Antibody substitutions at a helical site on a YCII-related protein

The target is a bacterial YCII-related domain-containing protein, possibly a single domain of it. The site is mostly helical, and the binder is an antibody Fv.

Target: MILYSAYFKTVNKALDEEIRQAHLDYIYKLMDDGVIVAKGPFTDHSGGLIIYKASDFEEASGYVMQDPVCLHGSRTVEIKEWKSSLEV

Starting Fv: VH: DVQLQESGPSLVKPSQTLSLTCSVTGDSVSSGVWSWIRKFPGNRLEYMGYVLPFGNTYYNPSLKSRISITRDTSKNQYYLDLNSVTTEDTATYYCANYSGDYWGQGTLVTVSA VL: DIVLTQSPATLSVTPGNSVSLSCRASQSVKRVLHWYQQKSHESPRLLIKFASTLESGIPSRFSGSGSGTDFTLSINSVETEDFGMYFCQQSYRTLQTFGGGTKLEIK

Predicted starting complex, target first:
């Protein structure tokens, strides 16, 4: 199925720590809504990967860019449409 | 060095559409999050909404049926349209970046017959 | 909506004295609360972000503290240029809201 990957890179660690709980609250809300199907930090602590369910790139970009880490600029992000073997 | 400047009419009649432009220099409208905020007489501030990268928007629910925030990345501008205004929409309107580091000077818009 | 209640509404102070301004949120905003100054005929100026982080170029006599629902802006040894309005703002929720403001005026 078509999913959307967001590859986050932390660029301001101090700011990211200040807003970490707001970010987590947002992520868990989207997981509860069925929008986020997978998430996790990279083991090298450089950032993380989140996988979104959306009807198109515009909807997916809306979910990604409303994340506090994007709104406040503690991370950069790359969004890609992903033809996944997953069915969710 | 980022600068924002509001422009538009200072007087709008009731039931018309209030239309404002924010011109941005020193940063790209396409890569940031850009807001409209207004200040009513009596010093009450209201967050109206914002436009994200890729053109997505968020609107204050109290304005949702009347507000539109758009952008023109080739001119490096973003816009506020507020439909069906009343005298209660009289305010100083500000454009600002999302984090609040940069604000325009503000423009007073009076809604009067 | 998260309501931010600022107190007092007006604070009269003699220059050189210290003051504290209060902002109380109707529900927790964690540390995602910011303070602005607005002088007459000027746009708002960001002073403090994320409860306690001083914005670049803001004098060190300004400081912020608190988390959750109770926040304080402190001005140590008030100067004449400090008179004006002070607003708190939360951006923890998608709908951002402002407090009603505190007017700091000369006694």
């Amino acid at each position: 199925m078509i999913l959307y990957s967001a590859y986050f890179k932390t660029v301001n660690k101090a700011l990211d720590e200040e807003i970490r709980q707001a970010h987590l609250d947002y992520i868990y809300k989207l997981m509860d809504d069925g929008v986020i199907v997978a998430k996790g930090p990279f083991t090298d602590h450089s950032g993380g990967l989140i996988i979104y369910k959306a009807s198109d790139f515009e909807e997916a970009s809306g979910y990604v860019m409303q994340d506090p880490v994007c709104l406040h600029g503690s991370r950069t992000v790359e969004i890609k449409e992903w033809k996944s073997s997953l069915e969710v | 060095d980022v600068q924002l400047q509001e422009s538009g009419p200072s007087l709008v009649k009731p039931s018309q559409t209030l239309s404002l432009t924010c011109s941005v220099t020193g940063d790209s409208v396409s890569s940031g999050v850009w807001s409209w905020i207004r200040k009513f007489p009596g010093n009450r501030l209201e967050y109206m909404g914002y436009v994200l990268p890729f053109g997505n928007t968020y609107y204050n629910p109290s304005l949702k049926s009347r507000i539109s925030i758009t952008r023109d990345t080739s001119k490096n501008q973003y816009y506020l349209d507020l439909n069906s205004v009343t005298t209660e929409d009289t305010a100083t309107y500000y454009c600002a970046n999302y984090s609040g580091d940069y604000w325009g000077q503000g423009t007073l818009v009076t809604v009067s017959a | 909506d998260i309501v931010l209640t600022q107190s007092p509404a007006t604070l009269s102070v003699t220059p050189g004295n210290s003051v504290s301004l209060s902002c109380r949120a109707s529900q927790s905003v964690k540390r995602v609360l910011h303070w602005y100054q607005q002088k007459s005929h000027e746009s708002p100026r960001l002073l403090i972000k994320f409860a306690s982080t001083l914005e670049s170029g803001i004098p060190s006599r300004f400081s912020g503290s608190g988390s959750g629902t109770d926040f304080t802006l402190s001005i140590n040894s008030v100067e004449t240029e400090d008179f004006g309005m002070y607003f708190c703002q939360q951006s923890y929720r998608t709908l951002q809201t402002f407090g009603g403001g505190t007017k700091l005026e000369i006694k």

Residues are numbered sequentially along each chain, not by an antibody scheme. All structures and binding outcomes here come from prediction, not experiment.

Initially, the light chain meets target L15, E18, I19, Q21, A22, D25 and H72. The heavy chain covers target F57, E58, S61, G62, M65 and L71, largely through CDR-H2. Each step is compared with the parent sequence, the best design up to that point.

Step 1. Heavy L52K + F54W makes predicted binding weaker. In the parent, heavy L52 rests against target M65, and heavy F54 against target F57, S61 and M65. The variant cannot be placed reliably. Added charge or bulk may disturb this largely nonpolar patch, but the two effects are not separable.

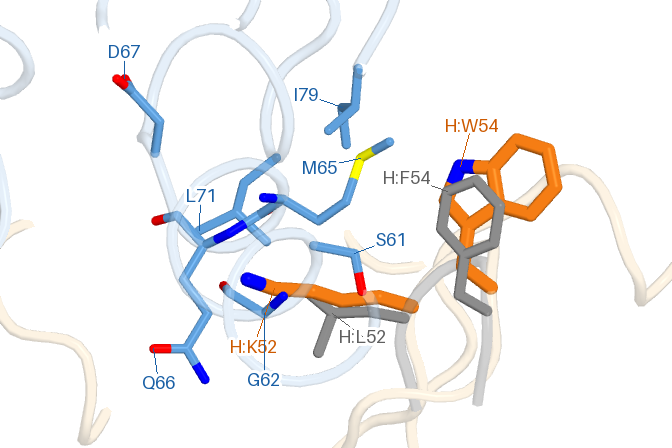
Heavy L52K + F54W is overlaid on the parent pose near target S61 and M65, with old side chains gray, new ones orange and target residues blue. Only one of the repeated predictions is pictured each time, with dashes for its possible hydrogen bonds; the text follows the consensus of the predictions, so the two can differ.

Step 2. Light F50L comes out behind in the prediction. The CDR-L2 phenylalanine spans target L15, I19 and H72, whereas the leucine variant has no dependable pose. Hydrophobicity alone seems insufficient, perhaps because leucine lacks the ring's flat surface.

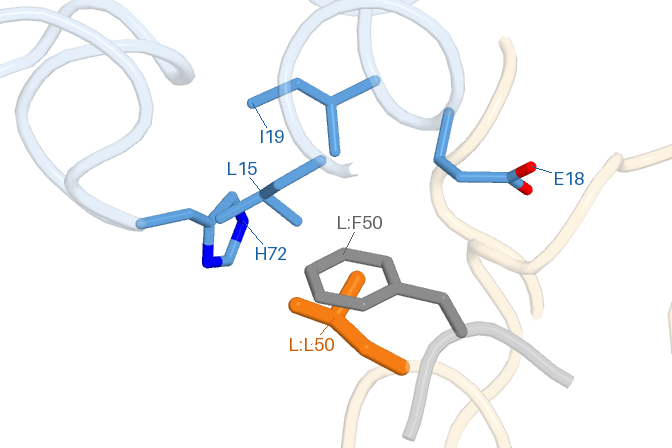
Light F50L is shown with target L15, E18, I19 and H72.

Step 3. With heavy L52K + P53G, the modelled interface deteriorates. Both original residues touch target M65, and the variant's position is uncertain. Lysine at heavy 52 is shared with step 1, making it a suspect, although glycine could also loosen the loop.

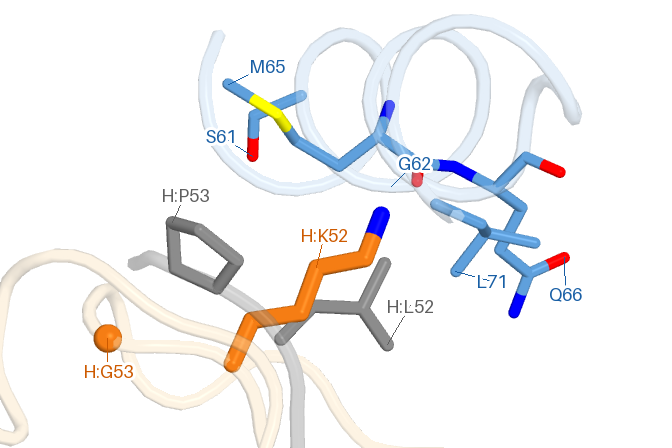
Heavy L52K + P53G is overlaid on the parent pose near target M65 and Q66.

Step 4. Light K30Y makes predicted binding much stronger. This CDR-L1 position contacts target Q21 both before and after, and heavy Y98 gains contact with target H72. A rigid ring plausibly offers the glutamine a broader surface than flexible lysine does. This variant becomes the parent sequence.

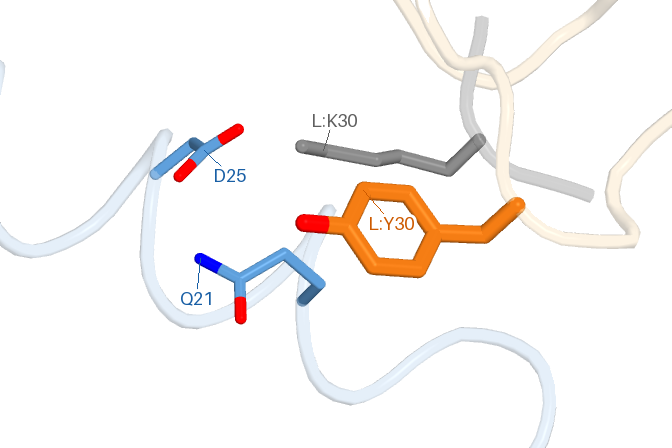
Light K30Y is shown with target Q21 and D25.

Step 5. Heavy V33I + light Y30V falls far behind in the prediction. Heavy I33 keeps the CDR-H1 contact with target L71, but light V30 only grazes target E18 and Q21. Heavy L52 also loses contact with target Q66, and light F50 with target E18. Removing the ring is a likely cause, though the isoleucine may contribute.

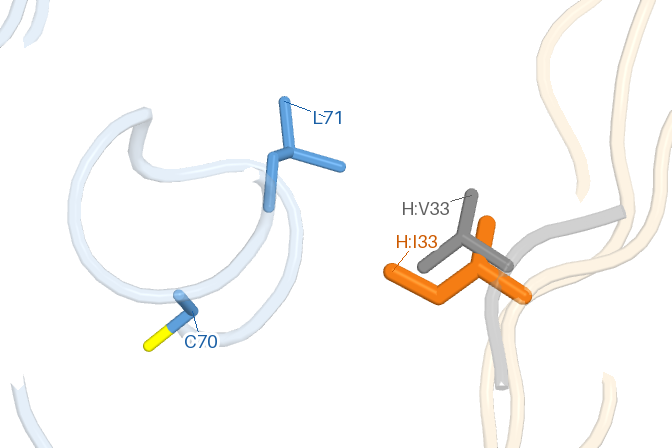
Heavy V33I is shown with target C70 and L71.

Step 6. Under heavy F54L + light Y92N, the modelled interaction gets much weaker. In the parent, heavy F54 lies against target S61 and M65, while light Y92 in CDR-L3 covers target Q21 and A22 and hydrogen-bonds to target D25. No reliable pose remains. Aromatic surface is removed from both chains together, so neither loss can be singled out.

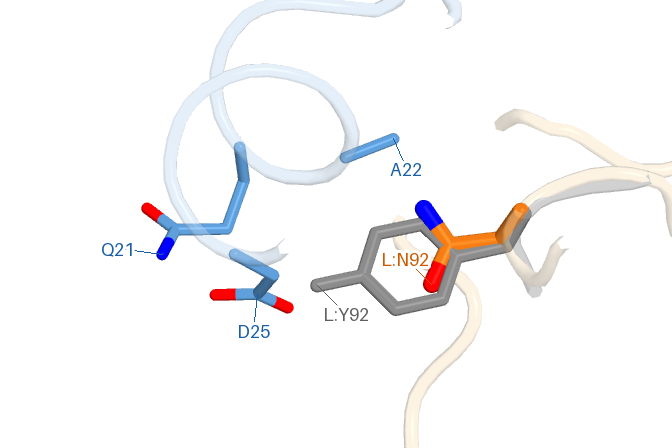
Light Y92N is overlaid on the parent pose beside target Q21, A22 and D25.

Step 7. Heavy F54L + N56S is expected to hurt binding. Heavy L54 only brushes target F57 and S61, without the ring's contact with M65. Heavy N56 hydrogen-bonds to the target E58 backbone and rests against G62, whereas serine scarcely reaches either. The hydrogen bond from heavy Y50 to target Q66 also disappears. Both replacements appear too small for this surface.

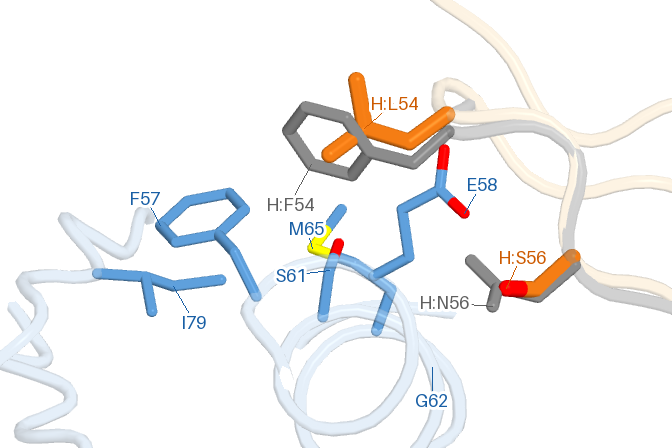
Heavy F54L + N56S is shown with target F57, E58, S61, G62 and M65.

Step 8. For heavy N56D, predicted binding is much weaker. The backbone hydrogen bond shifts from target E58 to G62, and heavy P53 loses contact with target M65. Aspartate is similar in size to asparagine, so the likely problems are its negative charge near target E58 and the missing amide donor.

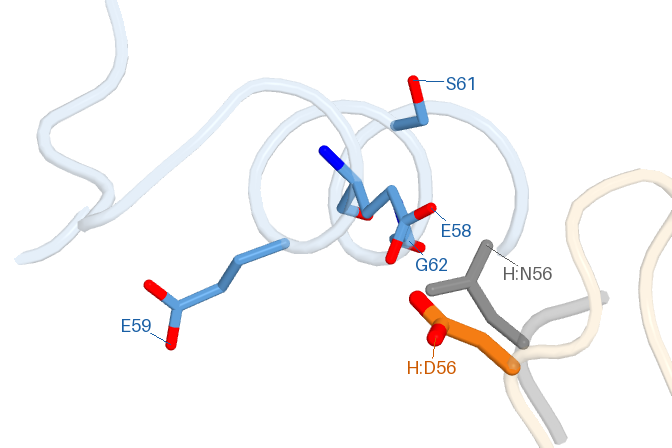
Heavy N56D is shown with target E58, E59, S61 and G62.

Step 9. Light Y30N weakens the modelled interaction. Where tyrosine lies against target Q21, asparagine makes only glancing contact with E18 and Q21. Heavy N56 gains a hydrogen bond to target S61, while heavy L52 loses contact with target Q66. Together with step 4, this single substitution supports a preference for the ring.

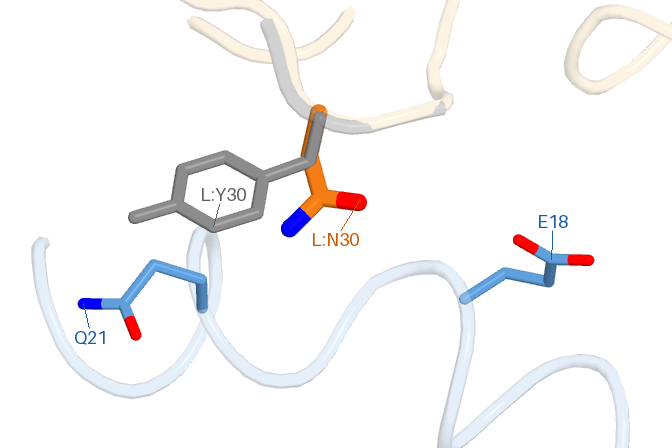
Light Y30N is shown with target E18 and Q21.

Step 10. Heavy L52A + N56F causes the modelled interface to deteriorate sharply. Heavy A52 gives up leucine's contacts with target M65 and Q66. Heavy F56 touches target G62 and Q66 but cannot supply asparagine's hydrogen bond, and the bond from heavy Y50 to target Q66 is lost. The new ring apparently does not compensate.

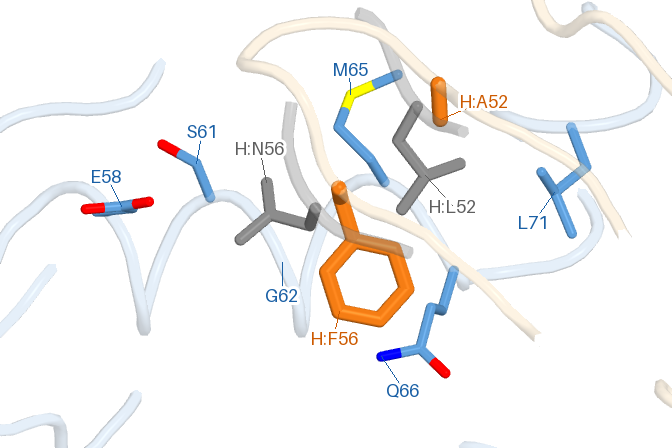
Heavy L52A + N56F is shown with target E58, G62, M65 and Q66.

Step 11. Heavy Y50L is expected to hurt binding substantially. The tyrosine contacts target Q66 and L71 and hydrogen-bonds to Q66, whereas the leucine variant cannot be positioned with confidence. Leucine is shorter and has neither ring nor hydroxyl, and any of these differences could matter.

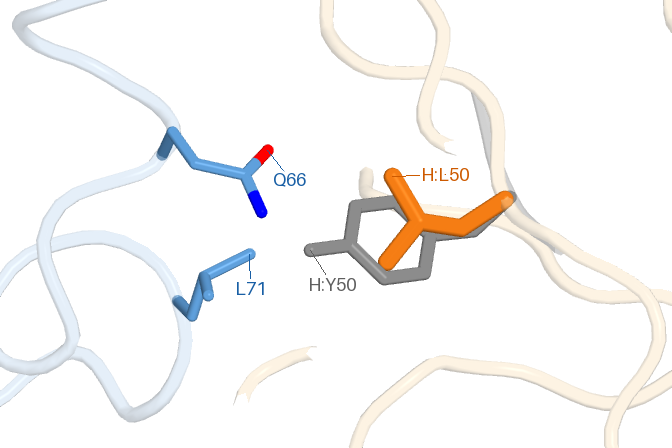
Heavy Y50L is overlaid on the parent pose beside target Q66 and L71.

Step 12. With heavy N56Y, predicted binding is weaker. Like phenylalanine in step 10, tyrosine lies against target G62 and Q66 and lacks the hydrogen bond to the E58 backbone. A compact, neutral amide seems to suit this stretch of helix better than a ring.

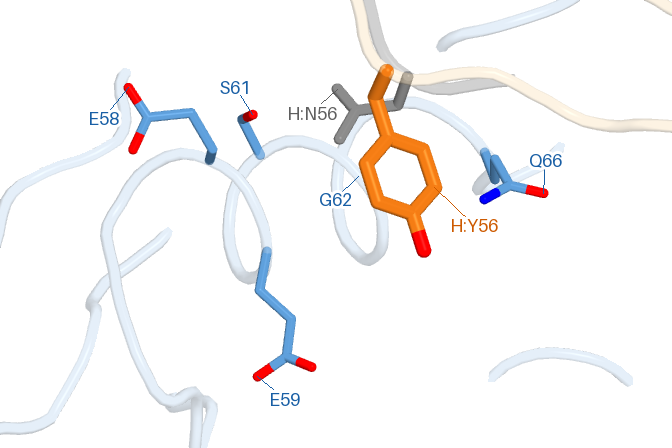
Heavy N56Y is shown with target E58, G62 and Q66.

Step 13. Heavy P53Q + light T94A comes out ahead in the prediction. Heavy Q53 keeps proline's contact with target M65, and light A94, like threonine, only skims target Q66. A new hydrogen bond joins the light S91 backbone to target H72. A small loop adjustment may be responsible, but the local contacts do not show which substitution helps. Both enter the parent sequence.

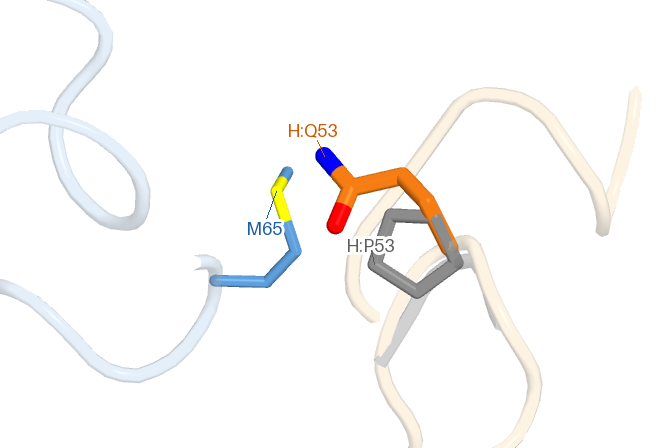
Heavy P53Q is shown with target M65.

Step 14. Heavy Y98V + light F50W makes predicted binding much weaker. In CDR-H3, valine retains contact with target L71 but loses H72. Light W50 keeps target L15, I19 and H72 and adds E18, while heavy Y50 loses both its packing and its hydrogen bond with target Q66. The shortened heavy side chain, the larger light ring, or both may unsettle the fit.

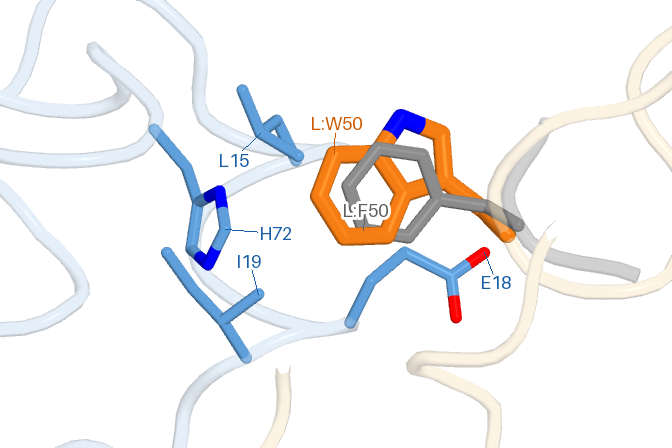
Light F50W is shown with target L15, E18, I19 and H72.

Step 15. With heavy L52Q + light L95I, the modelled interface improves. Heavy Q52 stays against target M65 and hydrogen-bonds to its backbone, though it gives up Q66. Neither residue at light 95 touches the target consistently. Nearby, heavy F54 gains target I79, heavy N56 gains M65 and heavy Y58 gains Q66, while heavy Y50 loses Q66 and heavy N56 loses its bond to the E58 backbone. Glutamine's combination of packing and hydrogen bonding is the likelier cause, but it is not tested alone. Both substitutions are carried forward.

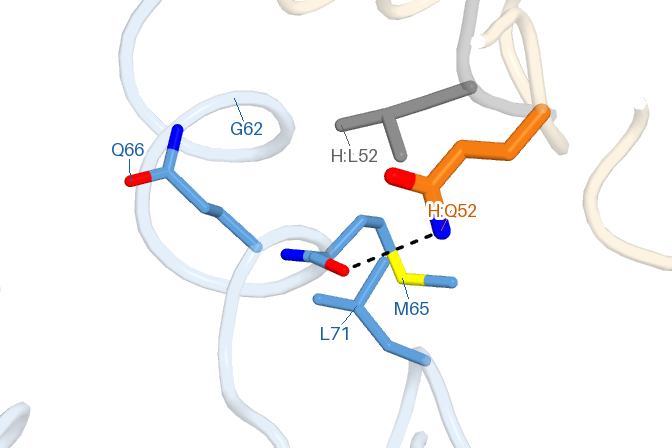
Heavy L52Q is shown with target G62, M65, Q66 and L71.

Step 16. Heavy S30A + S31E leaves predicted binding essentially unchanged. These CDR-H1 positions make no lasting target contact before or after, which probably explains why the added charge matters little. The parent sequence is retained.

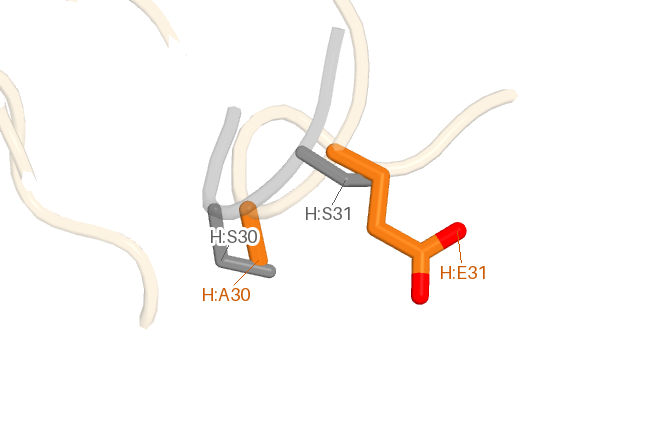
Heavy S30A + S31E is shown, with no target residue near enough to draw.

The best design overall is the step 15 variant, carrying heavy L52Q + P53Q and light K30Y + T94A + L95I. Its interface is confidently modelled, and its predicted binding is much stronger than that of the starting Fv.

Final Fv: VH: DVQLQESGPSLVKPSQTLSLTCSVTGDSVSSGVWSWIRKFPGNRLEYMGYVQQFGNTYYNPSLKSRISITRDTSKNQYYLDLNSVTTEDTATYYCANYSGDYWGQGTLVTVSA VL: DIVLTQSPATLSVTPGNSVSLSCRASQSVYRVLHWYQQKSHESPRLLIKFASTLESGIPSRFSGSGSGTDFTLSINSVETEDFGMYFCQQSYRAIQTFGGGTKLEIK

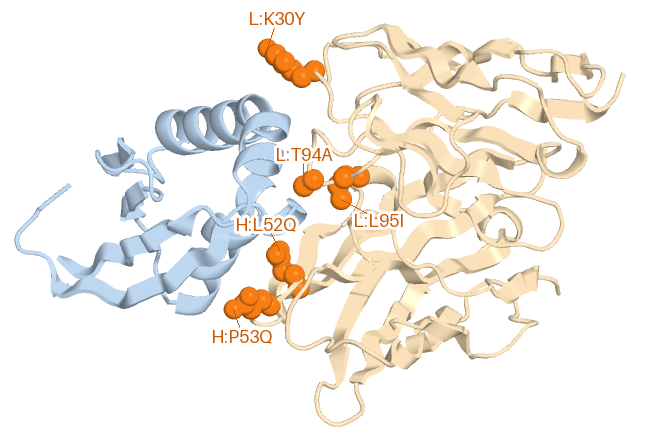
The final complex is shown with the target pale blue, the binder pale orange and side chains that differ from the start as orange spheres.

On the light chain, the predictions favor aromatic side chains along the helix bearing target L15 to D25. Tyrosine at light 30, against target Q21, is the best-supported gain, and phenylalanine at light 50 suits target L15 and I19. Light Y92 covers target Q21 and A22 and hydrogen-bonds to D25, although it is changed only in a pair. Light R31 keeps its salt bridge to target E18 but is never varied.

On the heavy chain, the predictions favor surrounding target M65 with a ring and neutral amides: F54, Q52, Q53 and N56, with the glutamines supported only by paired substitutions. Heavy V33, Y50 and Y98 cover target L71, and heavy Y98 also reaches H72. Individual hydrogen bonds seem less decisive than the overall fit, since heavy Y50 and N56 remain in the best design without their bonds to target Q66 and E58.

The predictions argue against leucine at position 50 of either chain, asparagine at light 30, and aspartate or tyrosine at heavy 56. Paired substitutions also suggest avoiding lysine or alanine at heavy 52 and smaller replacements for the other interface rings. Enlarging a ring to tryptophan brings no predicted benefit in the combinations tried.